Client: My target is a bacterial transferase of the hexapeptide-repeat family, and the site is a surface formed mostly by loops.

The target sequence is: MKIQNNVSVYQGVTIEDEVFVGPSAVFTNDFRPRAQNPDWTITPTLVRRGASIGANATLVCGIEVGEYAMIAAGSVVTKDVQPYQLVAGNPARPKGWVDEKGEVVSRDVDTPPQRG

My starting design, an 88-residue minibinder, is: PHIKNNSPYFNLKNLFFDDDRDGWIIIFEVKKSLLKEAKKEIKEIAETVKEENGKRVLVIIIFPDDGKAYLIDSDDLDAFFEEIEKEN

Predicted starting complex, target first:
């Protein structure tokens, strides 16, 4: 069963279809005090289609989580995550690559597997 | 060179240097009901890290009460606390 989450719950966060967001995962919002004016800059966070965000993960604002990326439970993600990349840790670091089913297909963190 | 977490008002969850933001990140988890008690010590910790390292400090505050979290430059902490207190 796919879980589709709506961005309106997370200020400044866009979550595409087929994303799984685990319980107690949090997204930071960037606080930048300014006078009310139209040039206020929002640092958006984008979670691409099919990504999985593990329970209790923290995603720092201003990052993109690539399609079908996997963020392990408890991770603190401060950097963009590449499509199909598996990251884990606090702070999160590359651990390998997964397929669209979330199964690990490579642990060579420096070499993305070929797609199709 | 250590920041000790000995406060009953928050949990210091992590402290690390972030290359992309060229600064230290400090993560606090704080119940909103304890924010008034926590905020002075949070500011002191952030200032200490900034002074010891000479680099910008970014503070993440997680409110487990409603699952909201914020990234704040340490120079903006007073403004942040004032804004949050208006909402309460």
């Amino acid at each position: 069963m796919k879980i589709q989450n709506n961005v309106s719950v997370y200020q400044g966060v866009t979550i595409e279809d087929e994303v799984f967001v685990g319980p107690s995962a949090v997204f930071t919002n960037d606080f930048r005090p300014r006078a009310q004016n139209p040039d206020w800059t929002i640092t958006p966070t984008l979670v691409r289609r099919g990504a999985s965000i593990g329970a209790n993960a923290t995603l720092v604002c201003g990052i993109e989580v690539g399609e079908y990326a996997m963020i392990a439970a408890g991770s603190v993600v401060t950097k963009d995550v590449q499509p199909y990349q598996l990251v884990a840790g606090n702070p999160a670091r590359p651990k390998g690559w997964v397929d669209e089913k979330g199964e690990v297909v490579s642990r060579d963190v420096d070499t993305p597997p070929q797609r199709g | 060179p250590h920041i000790k977490n000995n406060s009953p008002y928050f949990n210091l969850k992590n402290l690390f240097f972030d290359d992309d933001r060229d600064g230290w990140i400090i993560i606090f988890e704080v119940k909103k009901s304890l924010l008034k008690e926590a905020k002075k010590e949070i500011k002191e910790i952030a200032e200490t890290v900034k002074e010891e390292n000479g680099k910008r400090v970014l503070v993440i505050i997680i409110f487990p009460d409603d699952g909201k979290a914020y990234l704040i430059d340490s120079d903006d902490l007073d403004a942040f606390f004032e804004e949050i207190e208006k909402e309460n």

Consultant: The binder's fourth strand pairs with the backbone of target N29 and F31. Its sheet covers target V26, T28 and V76, and its second helix meets target F31. All structures and outcomes here are model predictions, so experiments might show something different.

Client: Binder I60, in the third strand, rests against target T28. Is I60S predicted to retain, exceed or fall short of the starting design's binding?

Consultant: It falls far short, and the mutant cannot be placed reliably on the target. Small, polar serine probably removes hydrophobic support from the interface or the binder's fold.

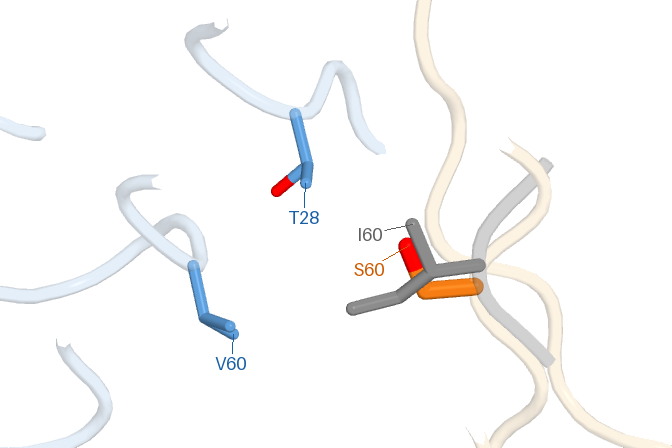
I60S is shown near target T28 and V60, with the old side chain gray, the new one orange and target residues blue. Only one of the repeated predictions is pictured each time, with dashes for its possible hydrogen bonds; a bond that most other predictions lack is treated as absent in the text.

Client: Binder L71 touches target C61 and pairs with the backbone of target N29 and F31. With L71E, does the binder become less sticky?

Consultant: No, it is predicted to be about equally sticky, so the start remains the current lead. Glutamate keeps those contacts and hydrogen-bonds to target T28 and the C61 backbone. The like charge of nearby target D30, and binder N14 letting go of target N90, may cancel the gain.

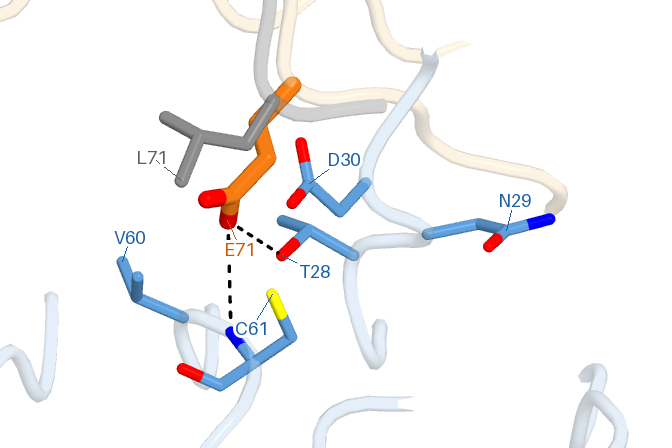
L71E is shown with target T28, N29, D30, V60 and C61.

Client: Binder I27 meets target V76 from the second strand, and binder E83 meets target F31 from the helix. Is I27W+E83L predicted to strengthen or weaken binding?

Consultant: To weaken it, with no dependable bound arrangement. Tryptophan may be too bulky there, but either mutation could be responsible.

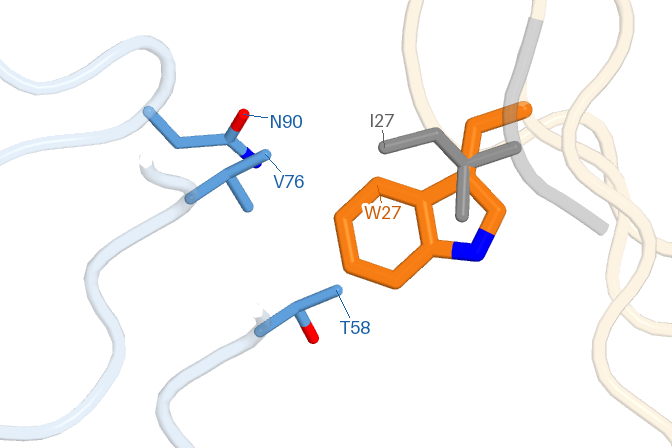
I27W is shown with target T58, V76 and N90.

Client: Binder A79, in the helix, touches target F31 and P33, while binder L71 lies against target C61. Does L71E+A79D weaken or strengthen the association?

Consultant: Neither, in the prediction. Binder E71 behaves as before, and D79 keeps alanine's contacts, suggesting that this helix position tolerates an acid.

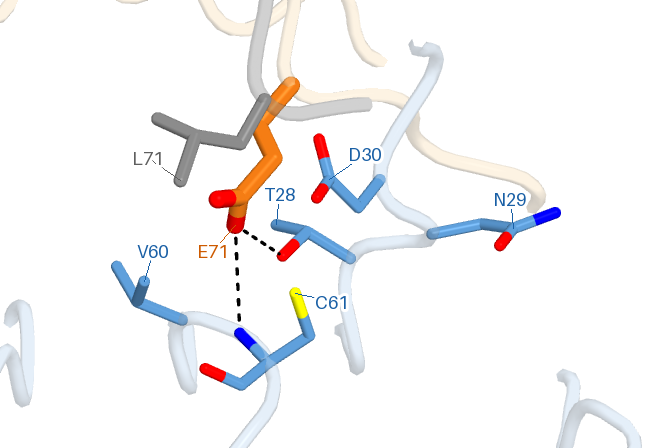
L71E is shown beside target T28, N29, D30, V60 and C61.

Client: Binder D20, in a loop, forms a salt bridge with target K79, and binder A79 touches target F31 and P33. Would D20Y+A79E hurt how the binder sticks?

Consultant: No, it is predicted to help, and this mutant becomes the current lead. Tyrosine lies against target K79, and glutamate keeps alanine's partners. Binder D18 and R21 gain contact with target T78 and V60, respectively. Broader packing may outweigh the lost salt bridge, though neither mutation can take sole credit.

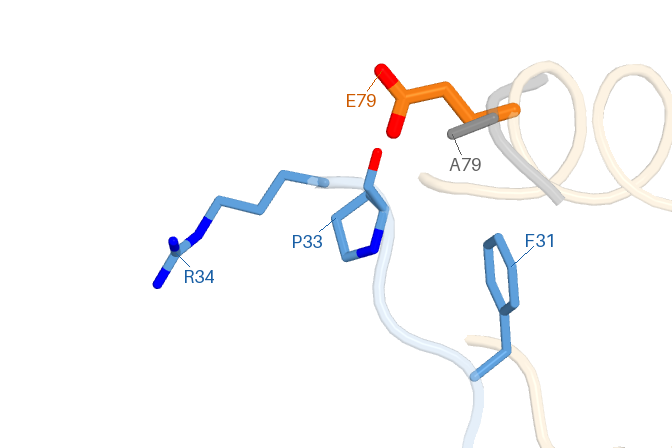
A79E is shown with target F31, P33 and R34.

Client: Binder D76, in a loop, contacts target F31 and P33. Does D76N retain, exceed or fall short of the current lead's binding?

Consultant: It retains the predicted binding and is not adopted. Similarly sized asparagine keeps both contacts, so the charge seems dispensable.

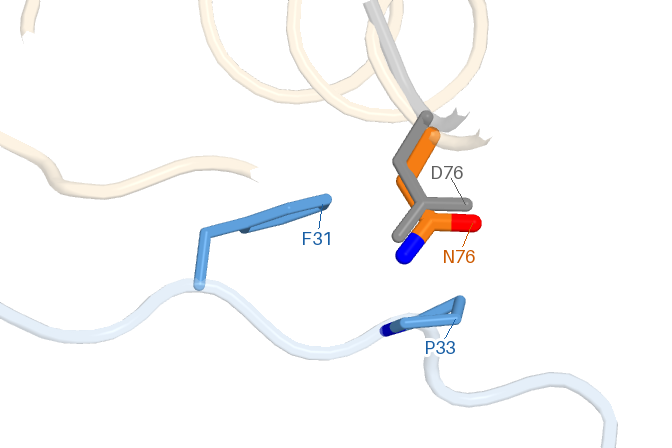
D76N is shown with target F31 and P33.

Client: Binder Y20 leans on target K79, and binder F80, in the helix, on target F31. With Y20F+F80M, does the binder become less sticky?

Consultant: Yes, it is predicted to be less sticky. Both new side chains keep their partners, although binder A69 loses target V26. Methionine may fit target F31 less well than an aromatic ring does, but the contacts don't settle the cause.

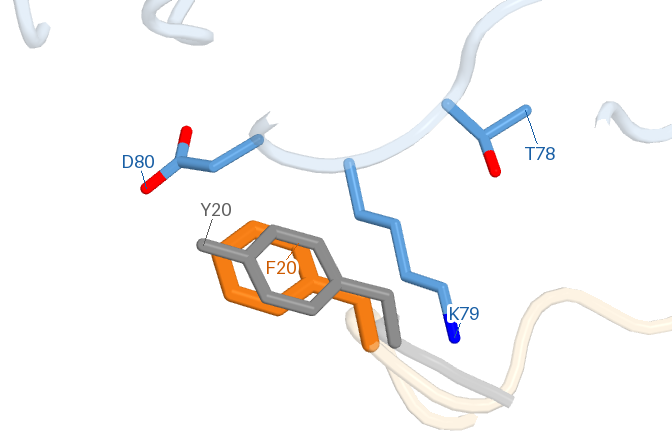
Y20F is shown with target T78, K79 and D80.

Client: Binder I25, in the second strand, only grazes target T78. Is I25F predicted to strengthen or weaken binding?

Consultant: To strengthen it, so I25F joins the current lead. Phenylalanine reaches both target V60 and T78, and binder D18 gains contact with target P91. The larger ring probably fills space that isoleucine leaves empty.

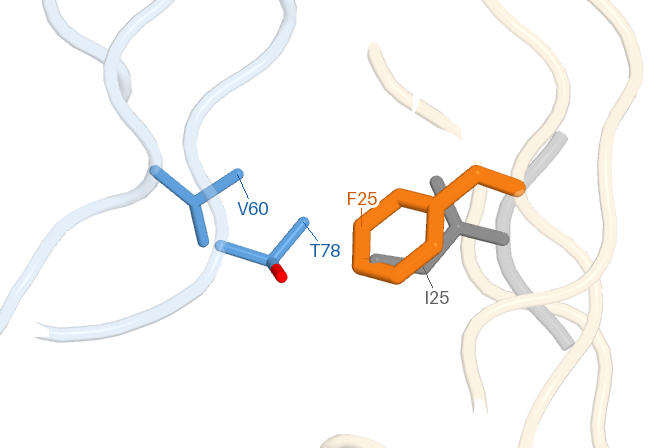
I25F is shown with target V60 and T78.

Client: Binder F16, in the first strand, nestles against target V76, N90 and P91, while binder Y70 skims target T28 and N29. Does F16I+Y70R weaken or strengthen the association?

Consultant: It weakens the modelled association. Isoleucine keeps the same partners, and arginine gains a hydrogen bond to the target N29 backbone, but binder R21 loses its bond to target C61. That loss, or poorer filling without the F16 ring, may outweigh the gain.

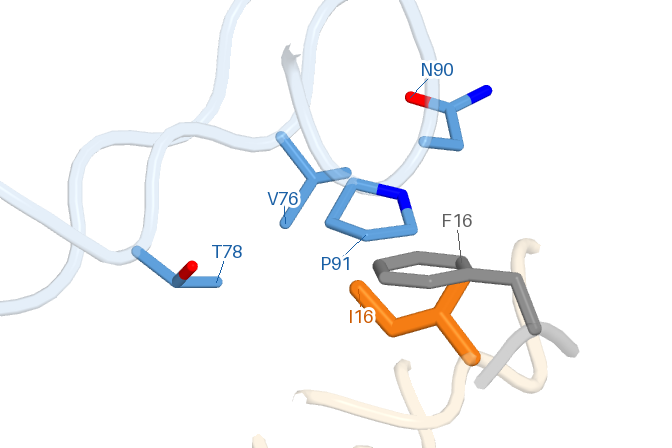
F16I is shown with target V76, T78, N90 and P91.

Client: Binder K13 hardly reaches target N56, while F16 on the same strand covers target V76, N90 and P91. Would K13Q+F16L hurt binding?

Consultant: Yes, it's predicted to hurt badly. Glutamine makes no lasting contact, and leucine keeps phenylalanine's neighbours. As in the F16I mutant, binder D18 loses target P91 and binder R21 loses packing against target T78. This hints that the ring matters, though neither mutant isolates it.

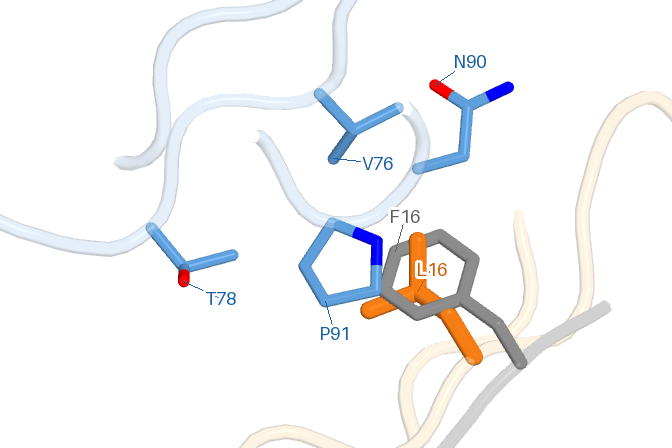
F16L is shown with target V76, T78, N90 and P91.

Client: Binder F17 brushes target P91. Binder A69, in the fourth strand, tucks against target V26 and T28 and pairs with the N29 backbone. Does F17Y+A69Y retain, exceed or fall short of the current lead's binding?

Consultant: Predicted binding falls far short. Binder Y17 stays marginal, while Y69 keeps the backbone pairing but loses target T28. Binder I62 and L71 also lose target V26 and C61, respectively, suggesting that a ring at 69 wedges the surfaces apart.

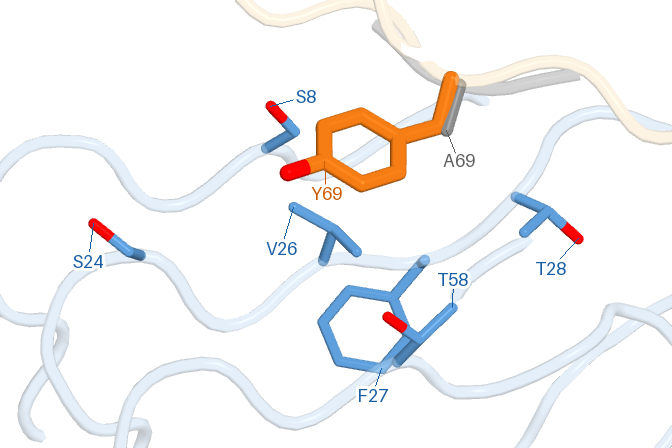
A69Y is shown with target residues including V26, T28 and T58.

Client: Binder Y70, in the fourth strand, skims target T28 and N29, and binder D76 now rests on target P33. With Y70W+D76Y, does the binder become less sticky?

Consultant: No, it is predicted to become stickier, and both mutations enter the current lead. Tryptophan lies against target N29 and F31, and tyrosine against target P33, which binder E79 releases. The larger rings plausibly cover this loop better, though their separate shares are unknown.

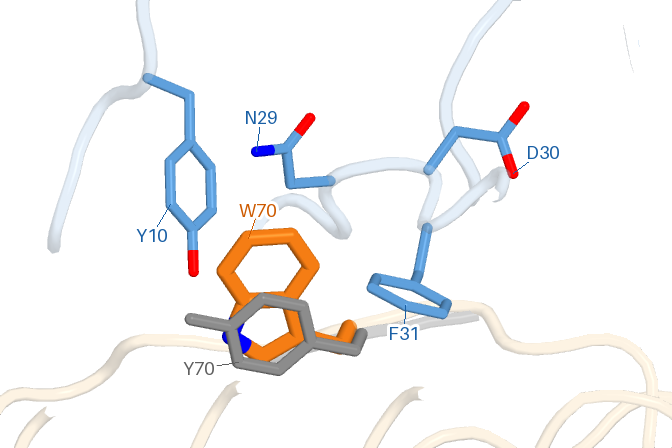
Y70W is shown with target Y10, N29, D30 and F31.

Client: Binder I62, in the third strand, contacts target V26, and binder F80 contacts target F31. Is I62S+F80I predicted to strengthen or weaken binding?

Consultant: To weaken it greatly. Serine scarcely reaches target V26, and isoleucine only grazes target R32. Target F31 also loses its backbone bond to binder L71 and its contact with binder I72. Shrinking both side chains probably undermines two hydrophobic patches at once.

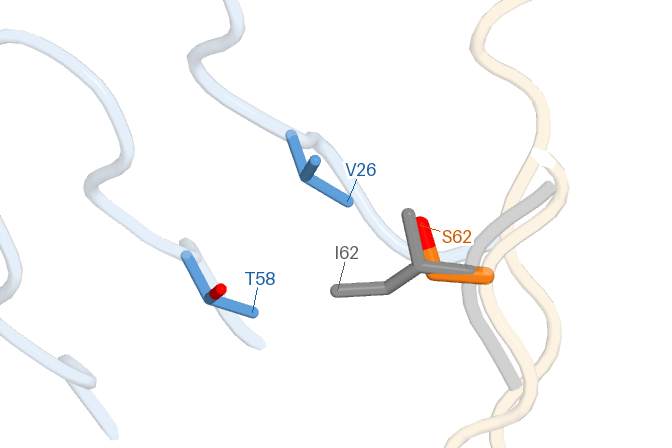
I62S is shown with target V26 and T58.

Client: Binder A69 sits against target V26 and T28, with its backbone bonded to target Y10 and N29. Does A69Q weaken or strengthen the association?

Consultant: It sharply weakens the predicted association. Glutamine gains a hydrogen bond to target T58 but loses target T28 and Y10, and binder I62 comes off target V26. As with tyrosine, the likely problem is too little room.

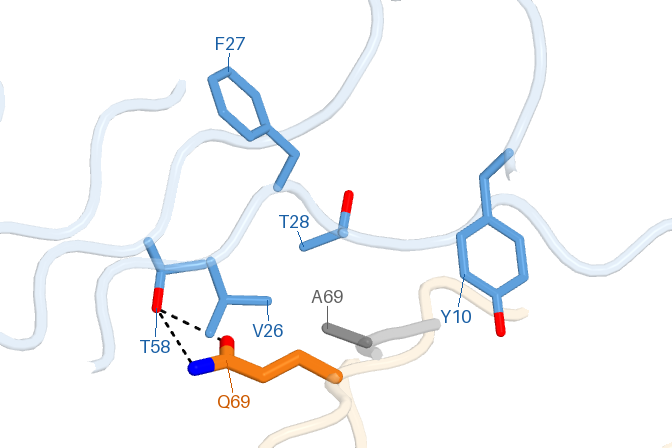
A69Q is shown with target Y10, V26, F27, T28 and T58.

Client: Binder Y20 lies along target K79. Would Y20S hurt how the binder sticks?

Consultant: No, no real effect is expected, and the current lead keeps tyrosine. Serine still touches target K79 and adds a hydrogen bond to target T78, which may compensate for the missing ring.

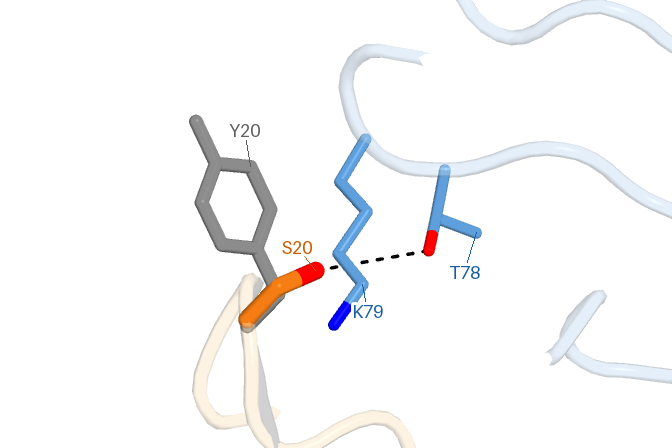
Y20S is shown with target T78 and K79.

Client: The side chains of binder L71 and Y76 touch target C61 and P33, respectively. Does L71Q+Y76D retain, exceed or fall short of the current lead's binding?

Consultant: It is predicted to fall short. Glutamine keeps the backbone pairing and hydrogen-bonds to target T28 but leaves C61, while aspartate meets target F31 instead of P33. Either lost contact could explain the drop.

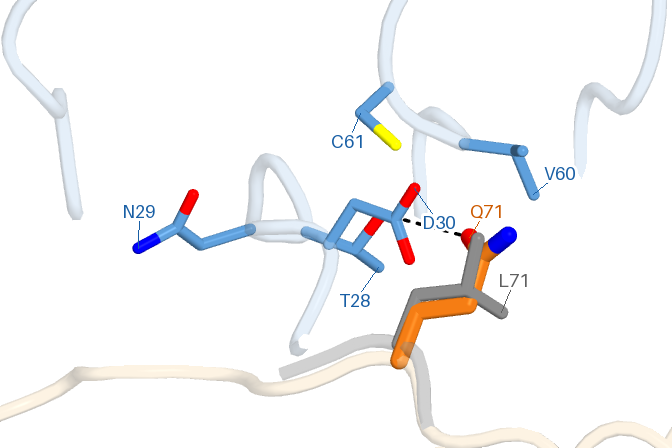
L71Q is shown with target T28, N29, D30, V60 and C61.

Client: Binder N14, in the first strand, now only brushes target V76 and N90, while binder L71 touches target C61. With N14H+L71F, does the binder become less sticky?

Consultant: No, predicted stickiness is about equal, so the current lead stands. Histidine settles against target V76 and hydrogen-bonds to N90, and phenylalanine contacts target D30, V60 and C61. Binder R21 loses target V60, but the contacts don't clearly explain why the additions bring no benefit.

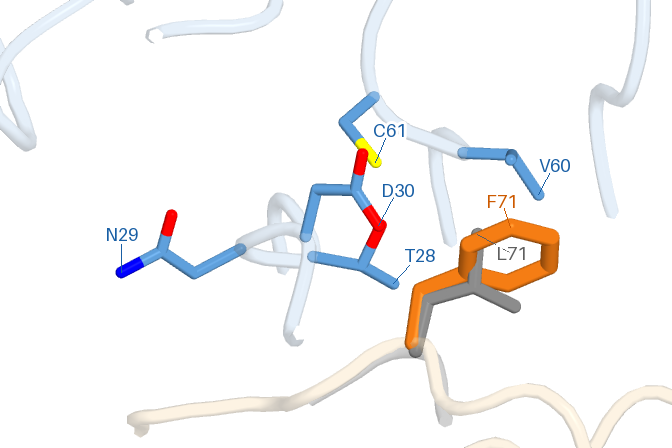
L71F is shown with target T28, N29, D30, V60 and C61.

Client: Binder R21 reaches from a loop across target V60 and T78, hydrogen-bonding to the target backbone at C61 and T78. Binder L71 also meets that C61. Is R21M+L71Q predicted to strengthen or weaken binding?

Consultant: To weaken it. Methionine cannot donate arginine's hydrogen bonds and hardly reaches target T78, while glutamine again trades target C61 for T28. Both changes may contribute.

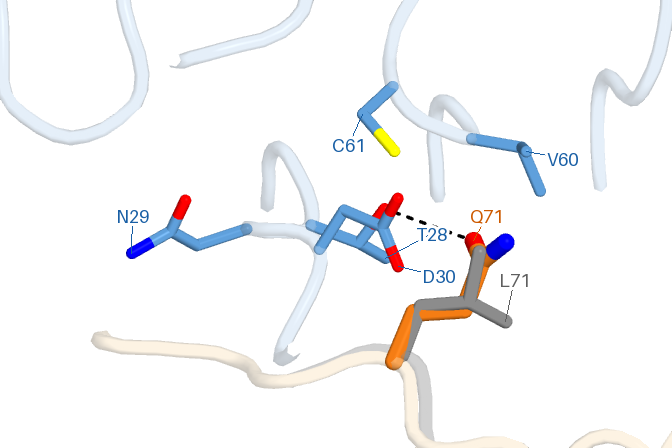
L71Q is shown beside target T28, N29, D30, V60 and C61.

Client: Binder W70 covers target N29 and F31, and neighbouring L71 touches target C61. Does W70Y+L71Q weaken or strengthen the association?

Consultant: It weakens the computed association. Tyrosine loses target F31 and only skims N29, and glutamine again bonds to target T28 without touching C61. The tolerated glutamate and phenylalanine both keep that C61 contact, so it may matter, but L71Q never appears alone.

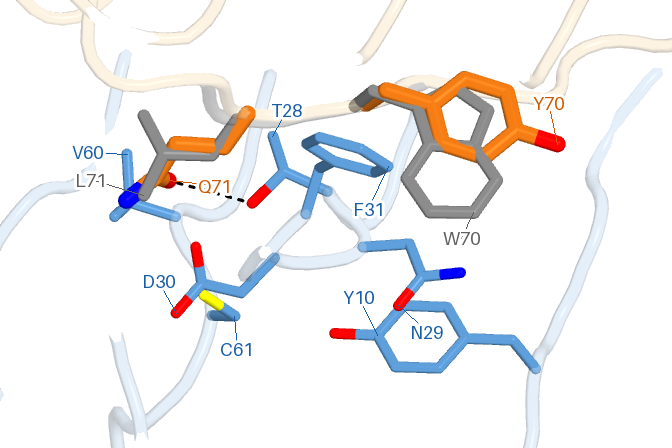
W70Y+L71Q is shown with target residues including T28, N29, F31 and C61.

Client: Which design comes out best overall?

Consultant: The one carrying D20Y+I25F+Y70W+D76Y+A79E. Its predicted binding is far better than the start's, and its interface is modelled with confidence.

Its sequence is: PHIKNNSPYFNLKNLFFDDYRDGWFIIFEVKKSLLKEAKKEIKEIAETVKEENGKRVLVIIIFPDDGKAWLIDSDYLDEFFEEIEKEN

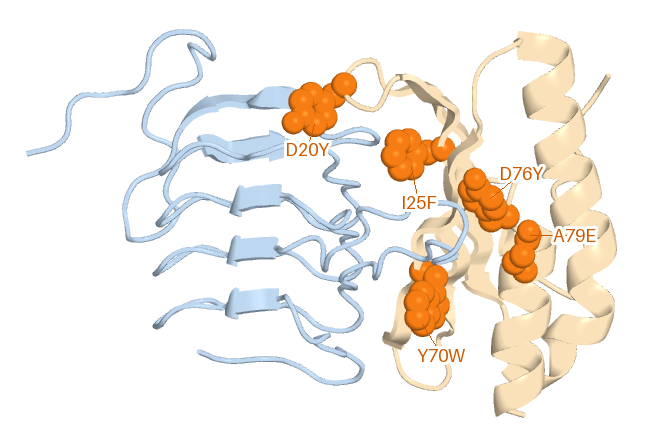
The whole final complex is shown with the target pale blue, the binder pale orange and side chains that differ from the start as orange spheres.

Client: What does this target want from a binder?

Consultant: The predictions favor a strand paired with the backbone of target N29 and F31, with a small side chain at binder 69 and hydrophobic ones at 60 and probably 62, over target T28 and V26. They favor phenylalanine at binder 25 against target V60 and T78. On evidence from paired mutations only, they also favor aromatics at binder 16, 70, 76 and 80, arginine at 21, and a side chain at 71 that stays against target C61. Binder positions 20 and 79 look more permissive.

The changes they disfavor most clearly are bulk at binder 69 and serine in place of the sheet's interface isoleucines. An extra hydrogen bond seems a poor trade when it costs close packing.